# Substitutions in a nanobody against a YfcL family protein

The target was a YfcL family protein from Gammaproteobacteria.

Target sequence: MTAKILTDLYQYFDSILEQDDADILFASSYIRGFIAVEAVAFGDDEQVLSVELYQQVSDKMSAAKAELTPQDITIVVNFWQQLKDYFKC

Starting nanobody, numbered sequentially rather than by an antibody scheme: QVQLQESGGGLVQPGGSLRLSCAASGFTIGDYYMYWVRQAPEKGLEWVSTISPKGGFTYYKESVKGRFTVSRDNAKNTLYLQMNSLKPEDAAQYYCATFPYSGGRRRGYYRGQGTQVTVSS

This is the structural model for those sequences.
């Protein structure tokens, strides 16, 4: 697994904005907000994506899930788990 | 008939300010996360800001944090983006967007035609 920096993840999320998959559009847009807040403590946009950042974002999303329907929670969780390989360090 | 209409763009000098509006019709924004995205010729679409349905949570792209403020007036069915300390890299077509969810299914993706922000150097 290749280590990624935060800029790589943001570029991936931006590419999703042009796609026609409403679930992935929603999930990526939702998750990006949490990442932008939590990543500040770990460095700038050139930071290597860490397991610690993944865990911090996971904790914050879990605490906020009351604002989502069960279906939205499932969509967000499934997409977030697919991104775990970005955070291998 | 769902429609989002952005306005408030224009030409400003670096350091200037603009306030964008996004008027929604055909649905009630108060139940949805609302988004600002922008498109510059060399970068494609780029996320700018997100605001929760009641306005209690706001999120920003790092490069605009502290300069841009997203807000909503659910009674007027309108979303806003206050842009201060504008820089040439902020020049773009700005869109508001939402991804409504109905009965466990996405009903669609709504985005307006956008409003142009130009920052002259």
């Amino acid at each position: 697994m290749t280590a990624k920096i935060l800029t790589d993840l943001y570029q991936y999320f931006d590419s999703i904005l042009e796609q026609d998959d409403a679930d992935i559009l929603f999930a990526s847009s939702y998750i990006r907000g949490f990442i932008a807040v939590e990543a500040v403590a770990f460095g700038d946009d050139e930071q290597v994506l860490s397991v610690e950042l993944y865990q911090q974002v996971s904790d914050k999303m879990s605490a906020a899930k009351a604002e989502l329907t069960p279906q939205d929670i499932t969509i967000v969780v499934n997409f977030w788990q697919q991104l775990k390989d970005y955070f291998k360090c | 008939q769902v429609q989002l209409q952005e306005s408030g763009g224009g030409l400003v000098q670096p350091g200037g300010s603009l306030r964008l509006s996004c008027a929604a019709s055909g649905f009630t924004i108060g139940d949805y996360y609302m988004y600002w995205v922008r498109q510059a010729p060399e970068k494609g679409l780029e996320w700018v800001s997100t605001i929760s349905p009641k306005g209690g949570f706001t999120y920003y792209k790092e490069s605009v944090k502290g300069r841009f403020t997203v807000s909503r007036d659910n009674a007027k069915n309108t979303l806003y983006l206050q842009m201060n300390s504008l820089k040439p890299e902020d020049a773009a077509q700005y869109y508001c967007a939402t991804f409504p969810y109905s009965g466990g299914r996405r009903r669609g993706y709504y985005r307006g035609q956008g409003t142009q922000v130009t920052v002259s150097s």

Nothing here was measured: the structures and outcomes are all computed predictions.

1. When Lys54Ser was modeled in the starting nanobody, the complex was predicted to be more stable. Lys54, in CDR2, had made no lasting contact, whereas serine hydrogen-bonded to target Glu67 through both backbone and side chain, and the neighboring Pro53 settled against the same glutamate. A short hydroxyl side chain probably suited this target loop better than a long, mobile one, despite lysine's complementary charge. This candidate became the template for further substitutions.

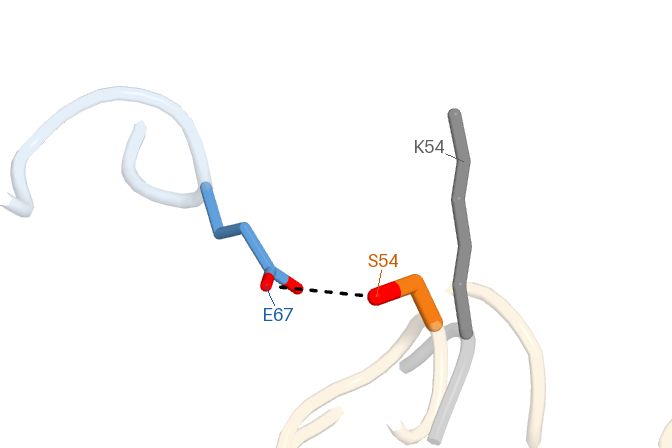
Lys54Ser beside target Glu67, with the old side chain in gray, the new one in orange and the target in blue. These views use one predicted model apiece and draw its polar contacts as dashes; the text goes by what most predictions agree on, which may be fewer bonds.

2. With Tyr35Thr/Phe99Tyr, predicted binding appeared greatly diminished. In the template, Tyr35 of CDR1 lay against target Ser29, and Phe99 of CDR3 covered target Leu25 and Phe26. The candidate could not be placed reliably on the target. A hydroxyl may have been unwelcome on that hydrophobic patch, but its effect could not be separated from the loss of the ring at position 35. Neither substitution was kept.

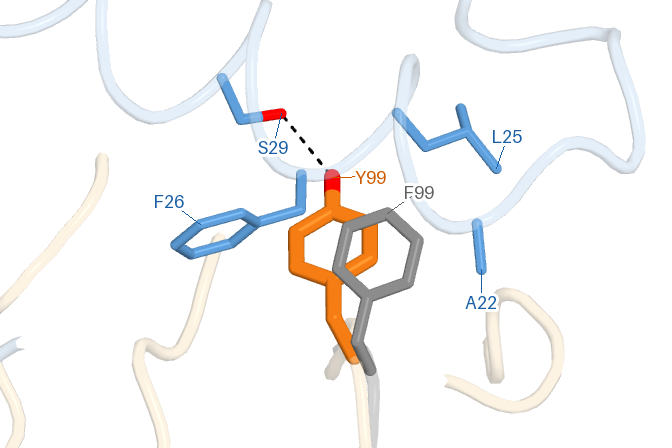
Phe99Tyr with target Ala22, Leu25, Phe26 and Ser29.

3. The CDR3 candidate Arg106Asn/Tyr109Phe was compared with the template, and its predicted binding was judged worse. Arg106 had rested on target Ala22 and Phe26 and formed a salt bridge with target Asp72; asparagine held none of these, while Phe109 still met target Leu25. Binder Arg107 picked up Ala22, but Pro53 lost its packing and Ser54 its backbone hydrogen bond to target Glu67. The cost could have come from either substitution or from this wider rearrangement, and the pair was dropped.

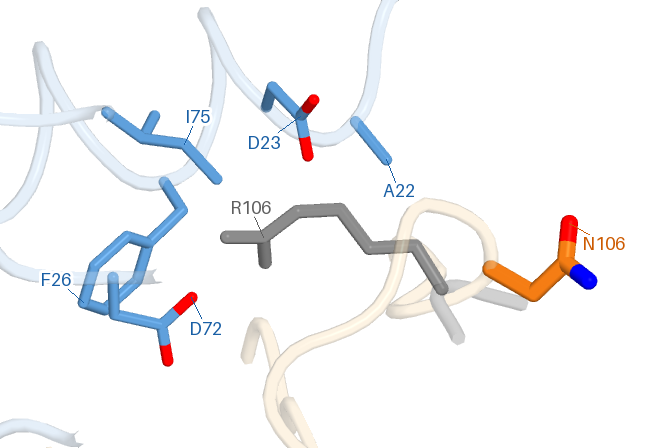
Arg106Asn with target Ala22, Asp23, Phe26, Asp72 and Ile75.

4. For Tyr109Glu, computed affinity declined relative to the template. The tyrosine ring had leaned on target Leu25, and with glutamate no dependable binding geometry emerged. A carboxylate is costly to desolvate beside a leucine, which suggests that this position needed a nonpolar face. Tyr109 stayed.

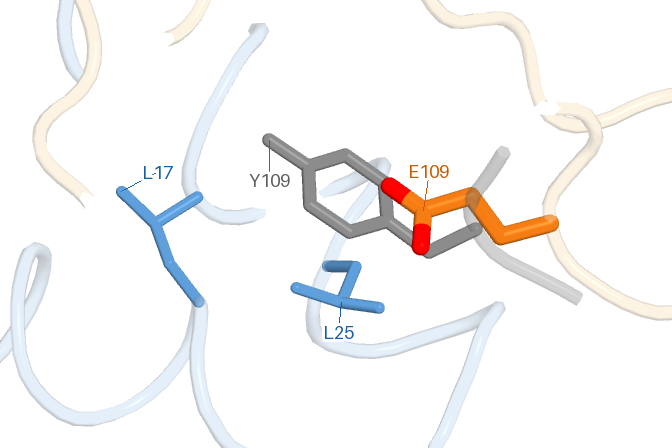
Tyr109Glu with target Leu17 and Leu25.

5. In the Ser102Phe/Tyr109Trp candidate, predicted binding was about as strong as in the template. Position 102 in CDR3 had no persistent target partner as either serine or phenylalanine. Tryptophan preserved the contact with target Leu25, although binder Pro53 slipped off target Glu67. Another aromatic residue thus seemed acceptable at 109, but the added bulk brought no evident benefit, and the template was unchanged.

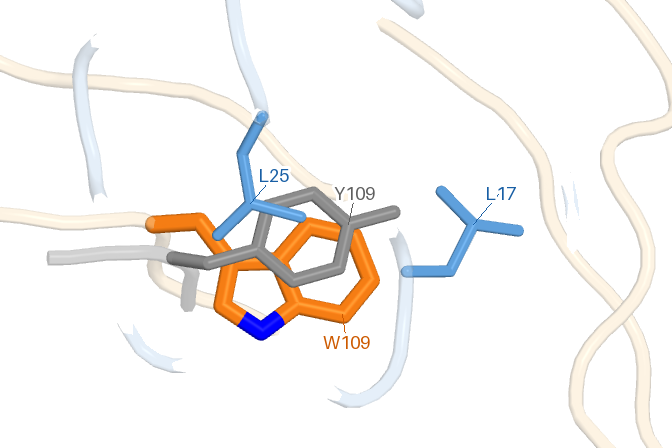
Tyr109Trp with target Leu17 and Leu25.

6. When Ser54His/Phe57Tyr was modeled in CDR2, the predicted complex was destabilized. Histidine gave up the serine's hydrogen bonds to target Glu67, and Tyr57 only grazed that glutamate where Phe57 had packed against it. Binder Ser52 and Pro53 also let go of Glu67, and Tyr59 left target Phe34. A new hydrogen bond from binder Tyr33 to Glu67 apparently did not compensate. Disruption of the close fit around the glutamate was the likely cause, and neither substitution was retained.

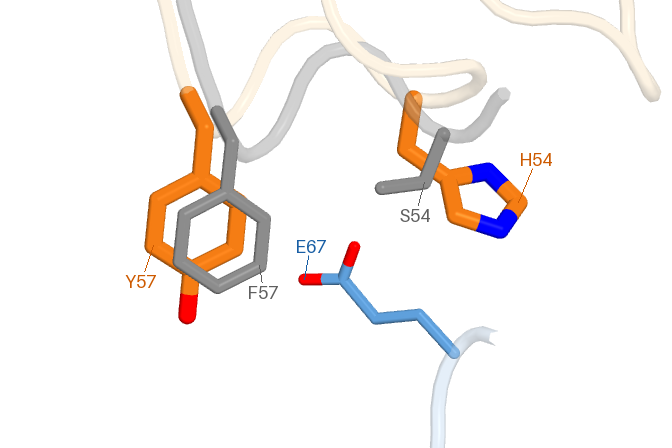
Ser54His/Phe57Tyr around target Glu67.

7. In the presence of Tyr33Leu, modeled binding appeared diminished. This CDR1 tyrosine had lain across target Tyr30 and Leu68, spanning a helix and a loop. The leucine candidate gave no trustworthy pose from which to read new contacts. Hydrophobicity alone seemed insufficient here, perhaps because leucine lacks the reach and flat face of the ring. The template kept Tyr33.

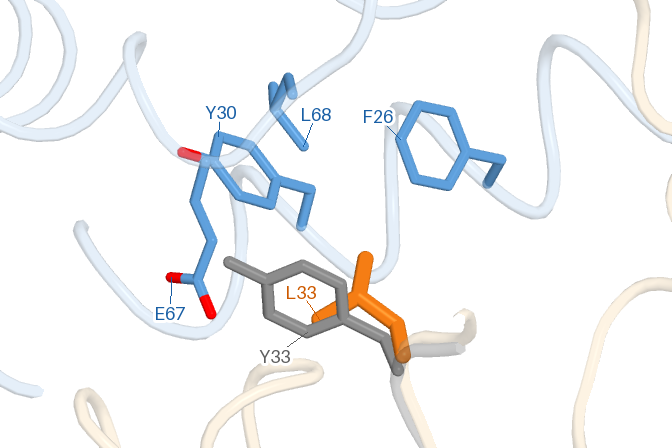
Tyr33Leu with target Phe26, Tyr30, Glu67 and Leu68.

8. Gly104Tyr/Arg106Trp was assessed against the template, and its predicted binding came out worse. Gly104 had only brushed target Gln71, while Arg106 had engaged target Ala22, Phe26 and Asp72. With both large aromatics in CDR3, the nanobody's placement became uncertain. Crowding, reduced backbone freedom and loss of the positive charge were all possible causes, with no reliable contacts to distinguish them. The candidate was set aside.

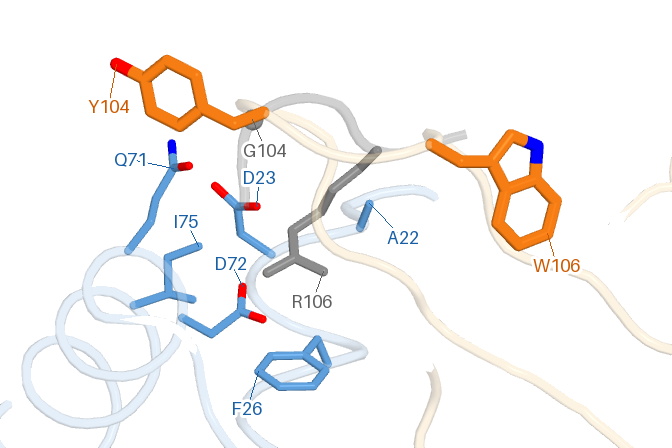
Gly104Tyr/Arg106Trp superimposed on the template's pose, with target Ala22, Asp23, Phe26, Gln71, Asp72 and Ile75.

9. For Tyr59Arg/Phe99Met, computed affinity improved over the template. Tyr59 in CDR2 had covered target Gly33, Phe34 and Val37, of which arginine retained only Gly33. Methionine took over the phenylalanine's contacts with target Leu25 and Phe26. Nearby, binder Tyr33 gained target Phe26, and binder Phe57 moved from target Glu67 to Phe34. Better packing between aromatic rings may have supplied the gain, although this comparison could not assign it to either substitution. Both entered the template.

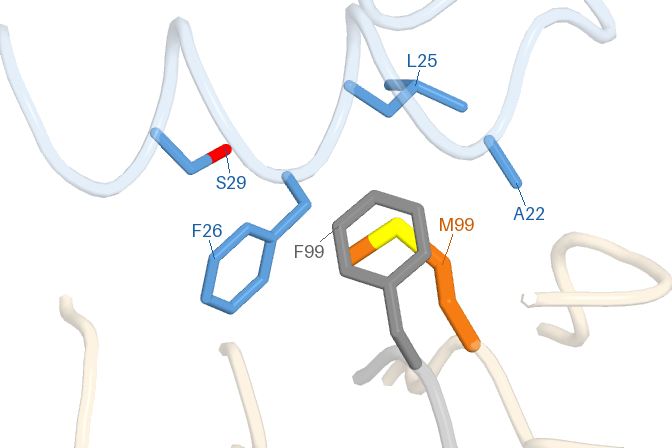
Phe99Met with target Ala22, Leu25, Phe26 and Ser29.

10. With the reversion Arg59Tyr, predicted binding was far weaker than in the template. The restored tyrosine sat on target Val37 instead of Gly33, and binder Phe57 lost target Phe34. Because Met99 remained, this isolated the arginine as important in that background. Arginine had shown no salt bridge, so its advantage may have lain in letting Phe57 reach the target helix. Arg59 was retained.

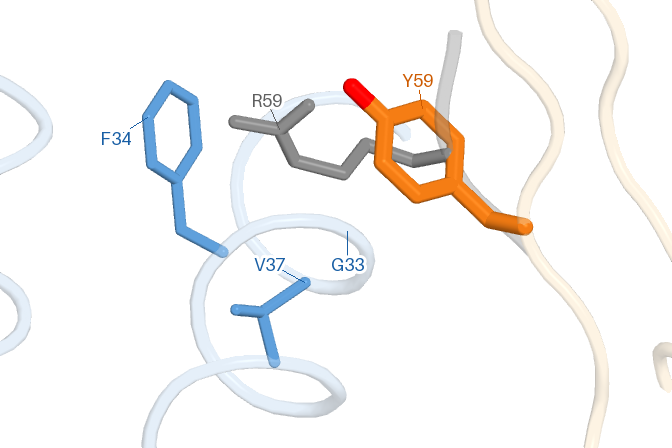
Arg59Tyr with target Gly33, Phe34 and Val37.

11. When Tyr35Leu/Arg106Asn was modeled, the predicted complex was stabilized. Leucine maintained the contact with target Ser29, while asparagine again surrendered the arginine's packing and its salt bridge to target Asp72. Binder Met99 shifted from target Leu25 toward Ser29 and Tyr30, and binder Pro100 gained target Ala22. A smaller residue at 35 may have given CDR3 room to reseat. Arg106Asn had also been part of a weaker pair in candidate 3, so its own contribution remained unclear, but the salt bridge was evidently dispensable here. Both substitutions were carried forward.

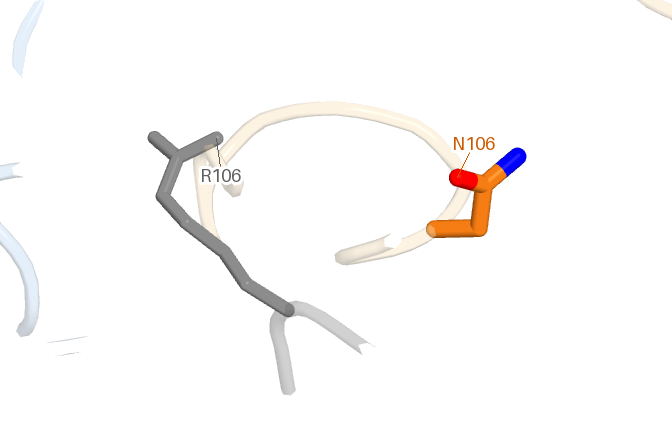
Arg106Asn, with the previous binder superimposed on the new pose and no target residue near enough to draw.

12. With Phe57Tyr/Met99Val, binding appeared reduced in the prediction. Tyr57 stayed against target Tyr30 and Phe34 and even added a hydrogen bond to the Tyr30 backbone. Valine, however, reached only target Phe26, where methionine had also touched Ser29 and Tyr30. Binder Leu35 lost target Ser29, and Pro100 lost target Phe26. The thinner central packing probably outweighed the added hydrogen bond, and the template stood.

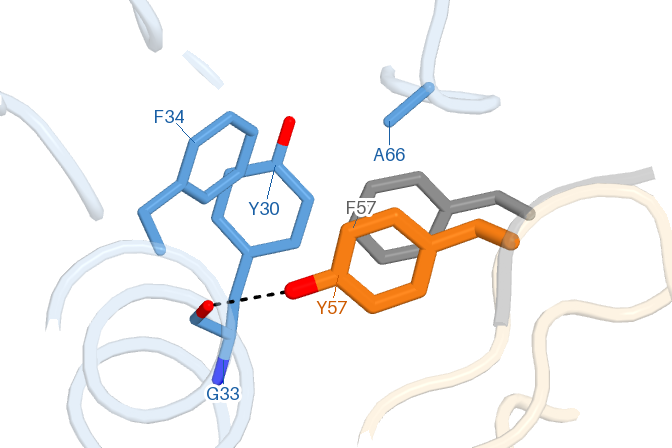
Phe57Tyr with target Tyr30, Gly33, Phe34 and Ala66.

13. Gly108Ser was compared with the template, and its predicted binding was judged better. Neither residue at this CDR3 position made sustained contact with the target. Farther back along the loop, however, Tyr101 came to rest on target Thr69 and Ser102 formed a hydrogen bond to it. Serine allows fewer backbone conformations than glycine, so it may have favored a loop shape that presented those residues well. This candidate became the template.

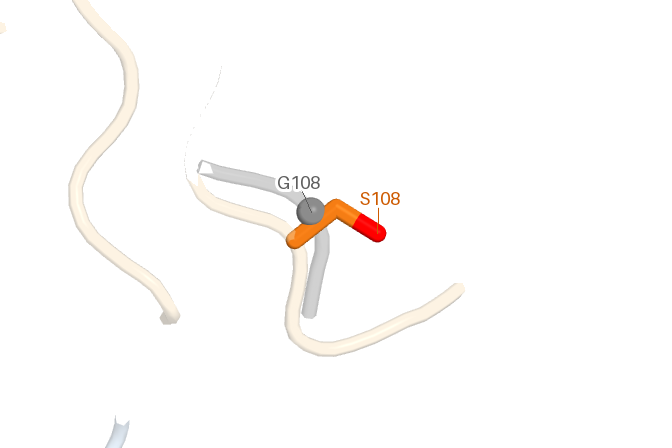
Gly108Ser, with no target residue near enough to draw.

14. For Arg59Tyr in this newer background, computed affinity fell below that of the template. Tyrosine kept the contact with target Gly33 and added Phe34, but binder Phe57 lost both target Tyr30 and Phe34, and framework Glu46 parted from target Asp14. As in candidate 10, tyrosine at 59 seemed to interfere with Phe57, so a residue that touched more of the target could still leave a poorer interface. Arginine stayed.

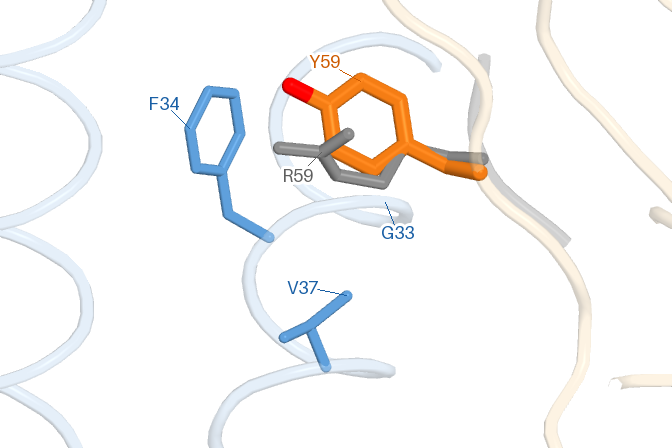
Arg59Tyr beside target Gly33, Phe34 and Val37.

15. In the Ser102Met/Tyr109Ser candidate, binding was predicted to be much weaker than in the template. Ser102 had hydrogen-bonded to target Thr69 and Asp72 and touched Gln71; methionine was left with packing and a backbone hydrogen bond at Asp72. Tyr109 had bonded to the backbone of target Leu17 and covered Leu25, which serine scarcely reached. Binder Tyr33 and Pro53 also lost target Glu67, and Phe57 lost target Tyr30, although Arg59 gained target Val37. Either substitution could have caused this broad loosening, and both were discarded.

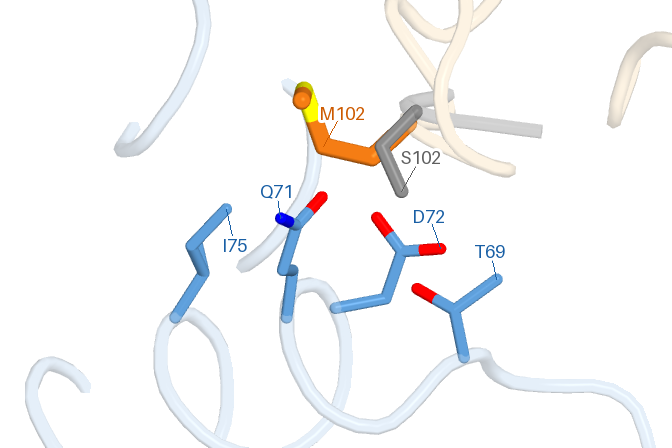
Ser102Met with target Thr69, Gln71, Asp72 and Ile75.

16. When Met99Val was modeled alone, the predicted complex was strongly destabilized. Valine contacted target Phe26 and Ser29 but fell short of Tyr30. Binder Tyr33 and Pro53 came away from target Glu67, and Glu46 from target Asp14. Together with candidate 12, this suggested that a short, beta-branched side chain could not fill the space that methionine occupied along the helix. Met99 was kept.

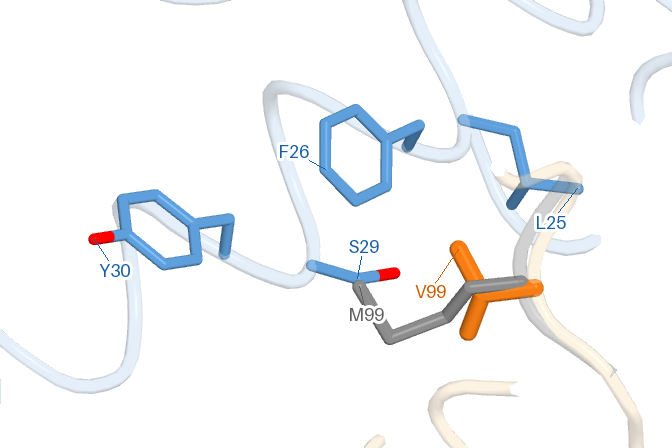
Met99Val with target Leu25, Phe26, Ser29 and Tyr30.

17. In the presence of Tyr101Leu, predicted binding appeared sharply diminished. This CDR3 tyrosine had nestled among target Phe26, Glu67, Thr69 and Asp72 and hydrogen-bonded to the Glu67 backbone. Leucine made only glancing contact with Asp72. Binder Pro100 lost target Phe26, and Ser102 lost target Thr69 and Gln71, while Gly103 gained a backbone hydrogen bond to Asp72. The ring and hydroxyl probably anchored this whole stretch of the loop, and Tyr101 remained.

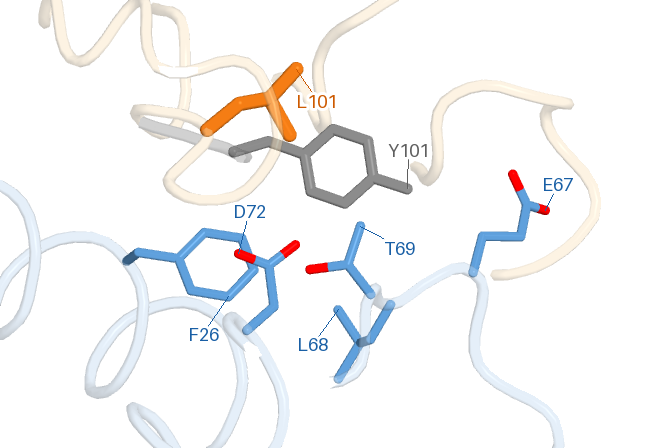
Tyr101Leu with target Phe26, Glu67, Leu68, Thr69 and Asp72.

18. For Tyr33Ser, computed affinity dropped far below that of the template. By now Tyr33 lay against target Phe26, Tyr30, Glu67 and Leu68, and with serine no convincing bound arrangement was found. As with the earlier leucine, the likely problem was the loss of a broad ring bridging the target's helix and loop. The substitution was rejected.

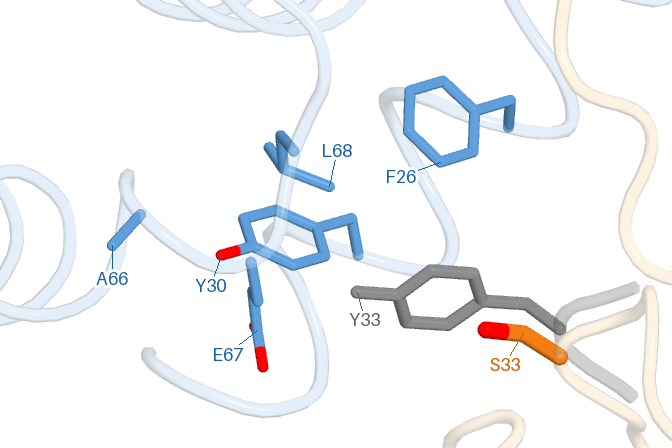
Tyr33Ser with target Phe26, Tyr30, Ala66, Glu67 and Leu68.

The best design overall was candidate 13, which carried Tyr35Leu/Lys54Ser/Tyr59Arg/Phe99Met/Arg106Asn/Gly108Ser. Its interface was modeled with confidence, and it was predicted to bind far better than the starting nanobody.

Final sequence: QVQLQESGGGLVQPGGSLRLSCAASGFTIGDYYMLWVRQAPEKGLEWVSTISPSGGFTRYKESVKGRFTVSRDNAKNTLYLQMNSLKPEDAAQYYCATMPYSGGRNRSYYRGQGTQVTVSS

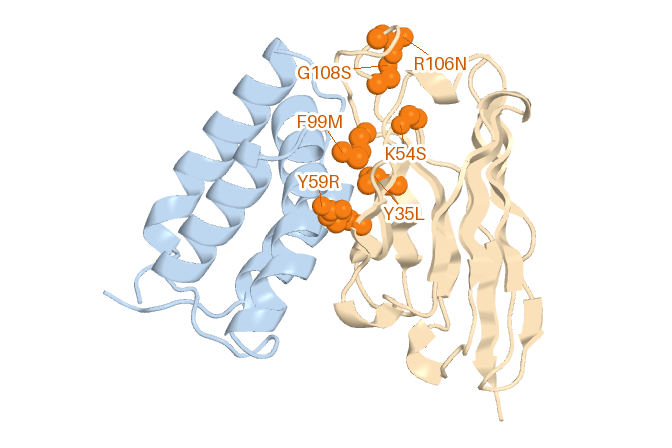
The final complex, with the target in pale blue, the binder in pale orange and side chains that differ from the start as orange spheres.

The predictions favored a binder that covered both the target's helical face around Phe26, Ser29 and Tyr30 and its Glu67 to Thr69 loop. Tyrosines at binder positions 33 and 101 bridged the two surfaces, with a long, flexible methionine at 99 and a leucine at 35 against the helix. Small hydroxyl residues suited the polar edge: binder Ser52 and Ser54 at target Glu67, and binder Ser102 at target Thr69 and Asp72. An aromatic residue at 109 covered target Leu25, while framework Val37, Leu45 and Trp47, which were never varied, met the target around Asp14, Leu17 and Arg32.

Two preferences seemed indirect: arginine at 59, which left binder Phe57 on target Tyr30 and Phe34, and serine at 108, which may have shaped CDR3. The predictions disfavored removing the rings at 33 or 101, shortening 99 to valine, restoring Tyr59 alongside Met99, and placing glutamate at 109. Paired substitutions that put bulky residues at 54, 102, 104 or 106 brought no gain. Overall, well-seated packing across neighboring residues appeared to matter more than an individual salt bridge or an extra hydrogen bond.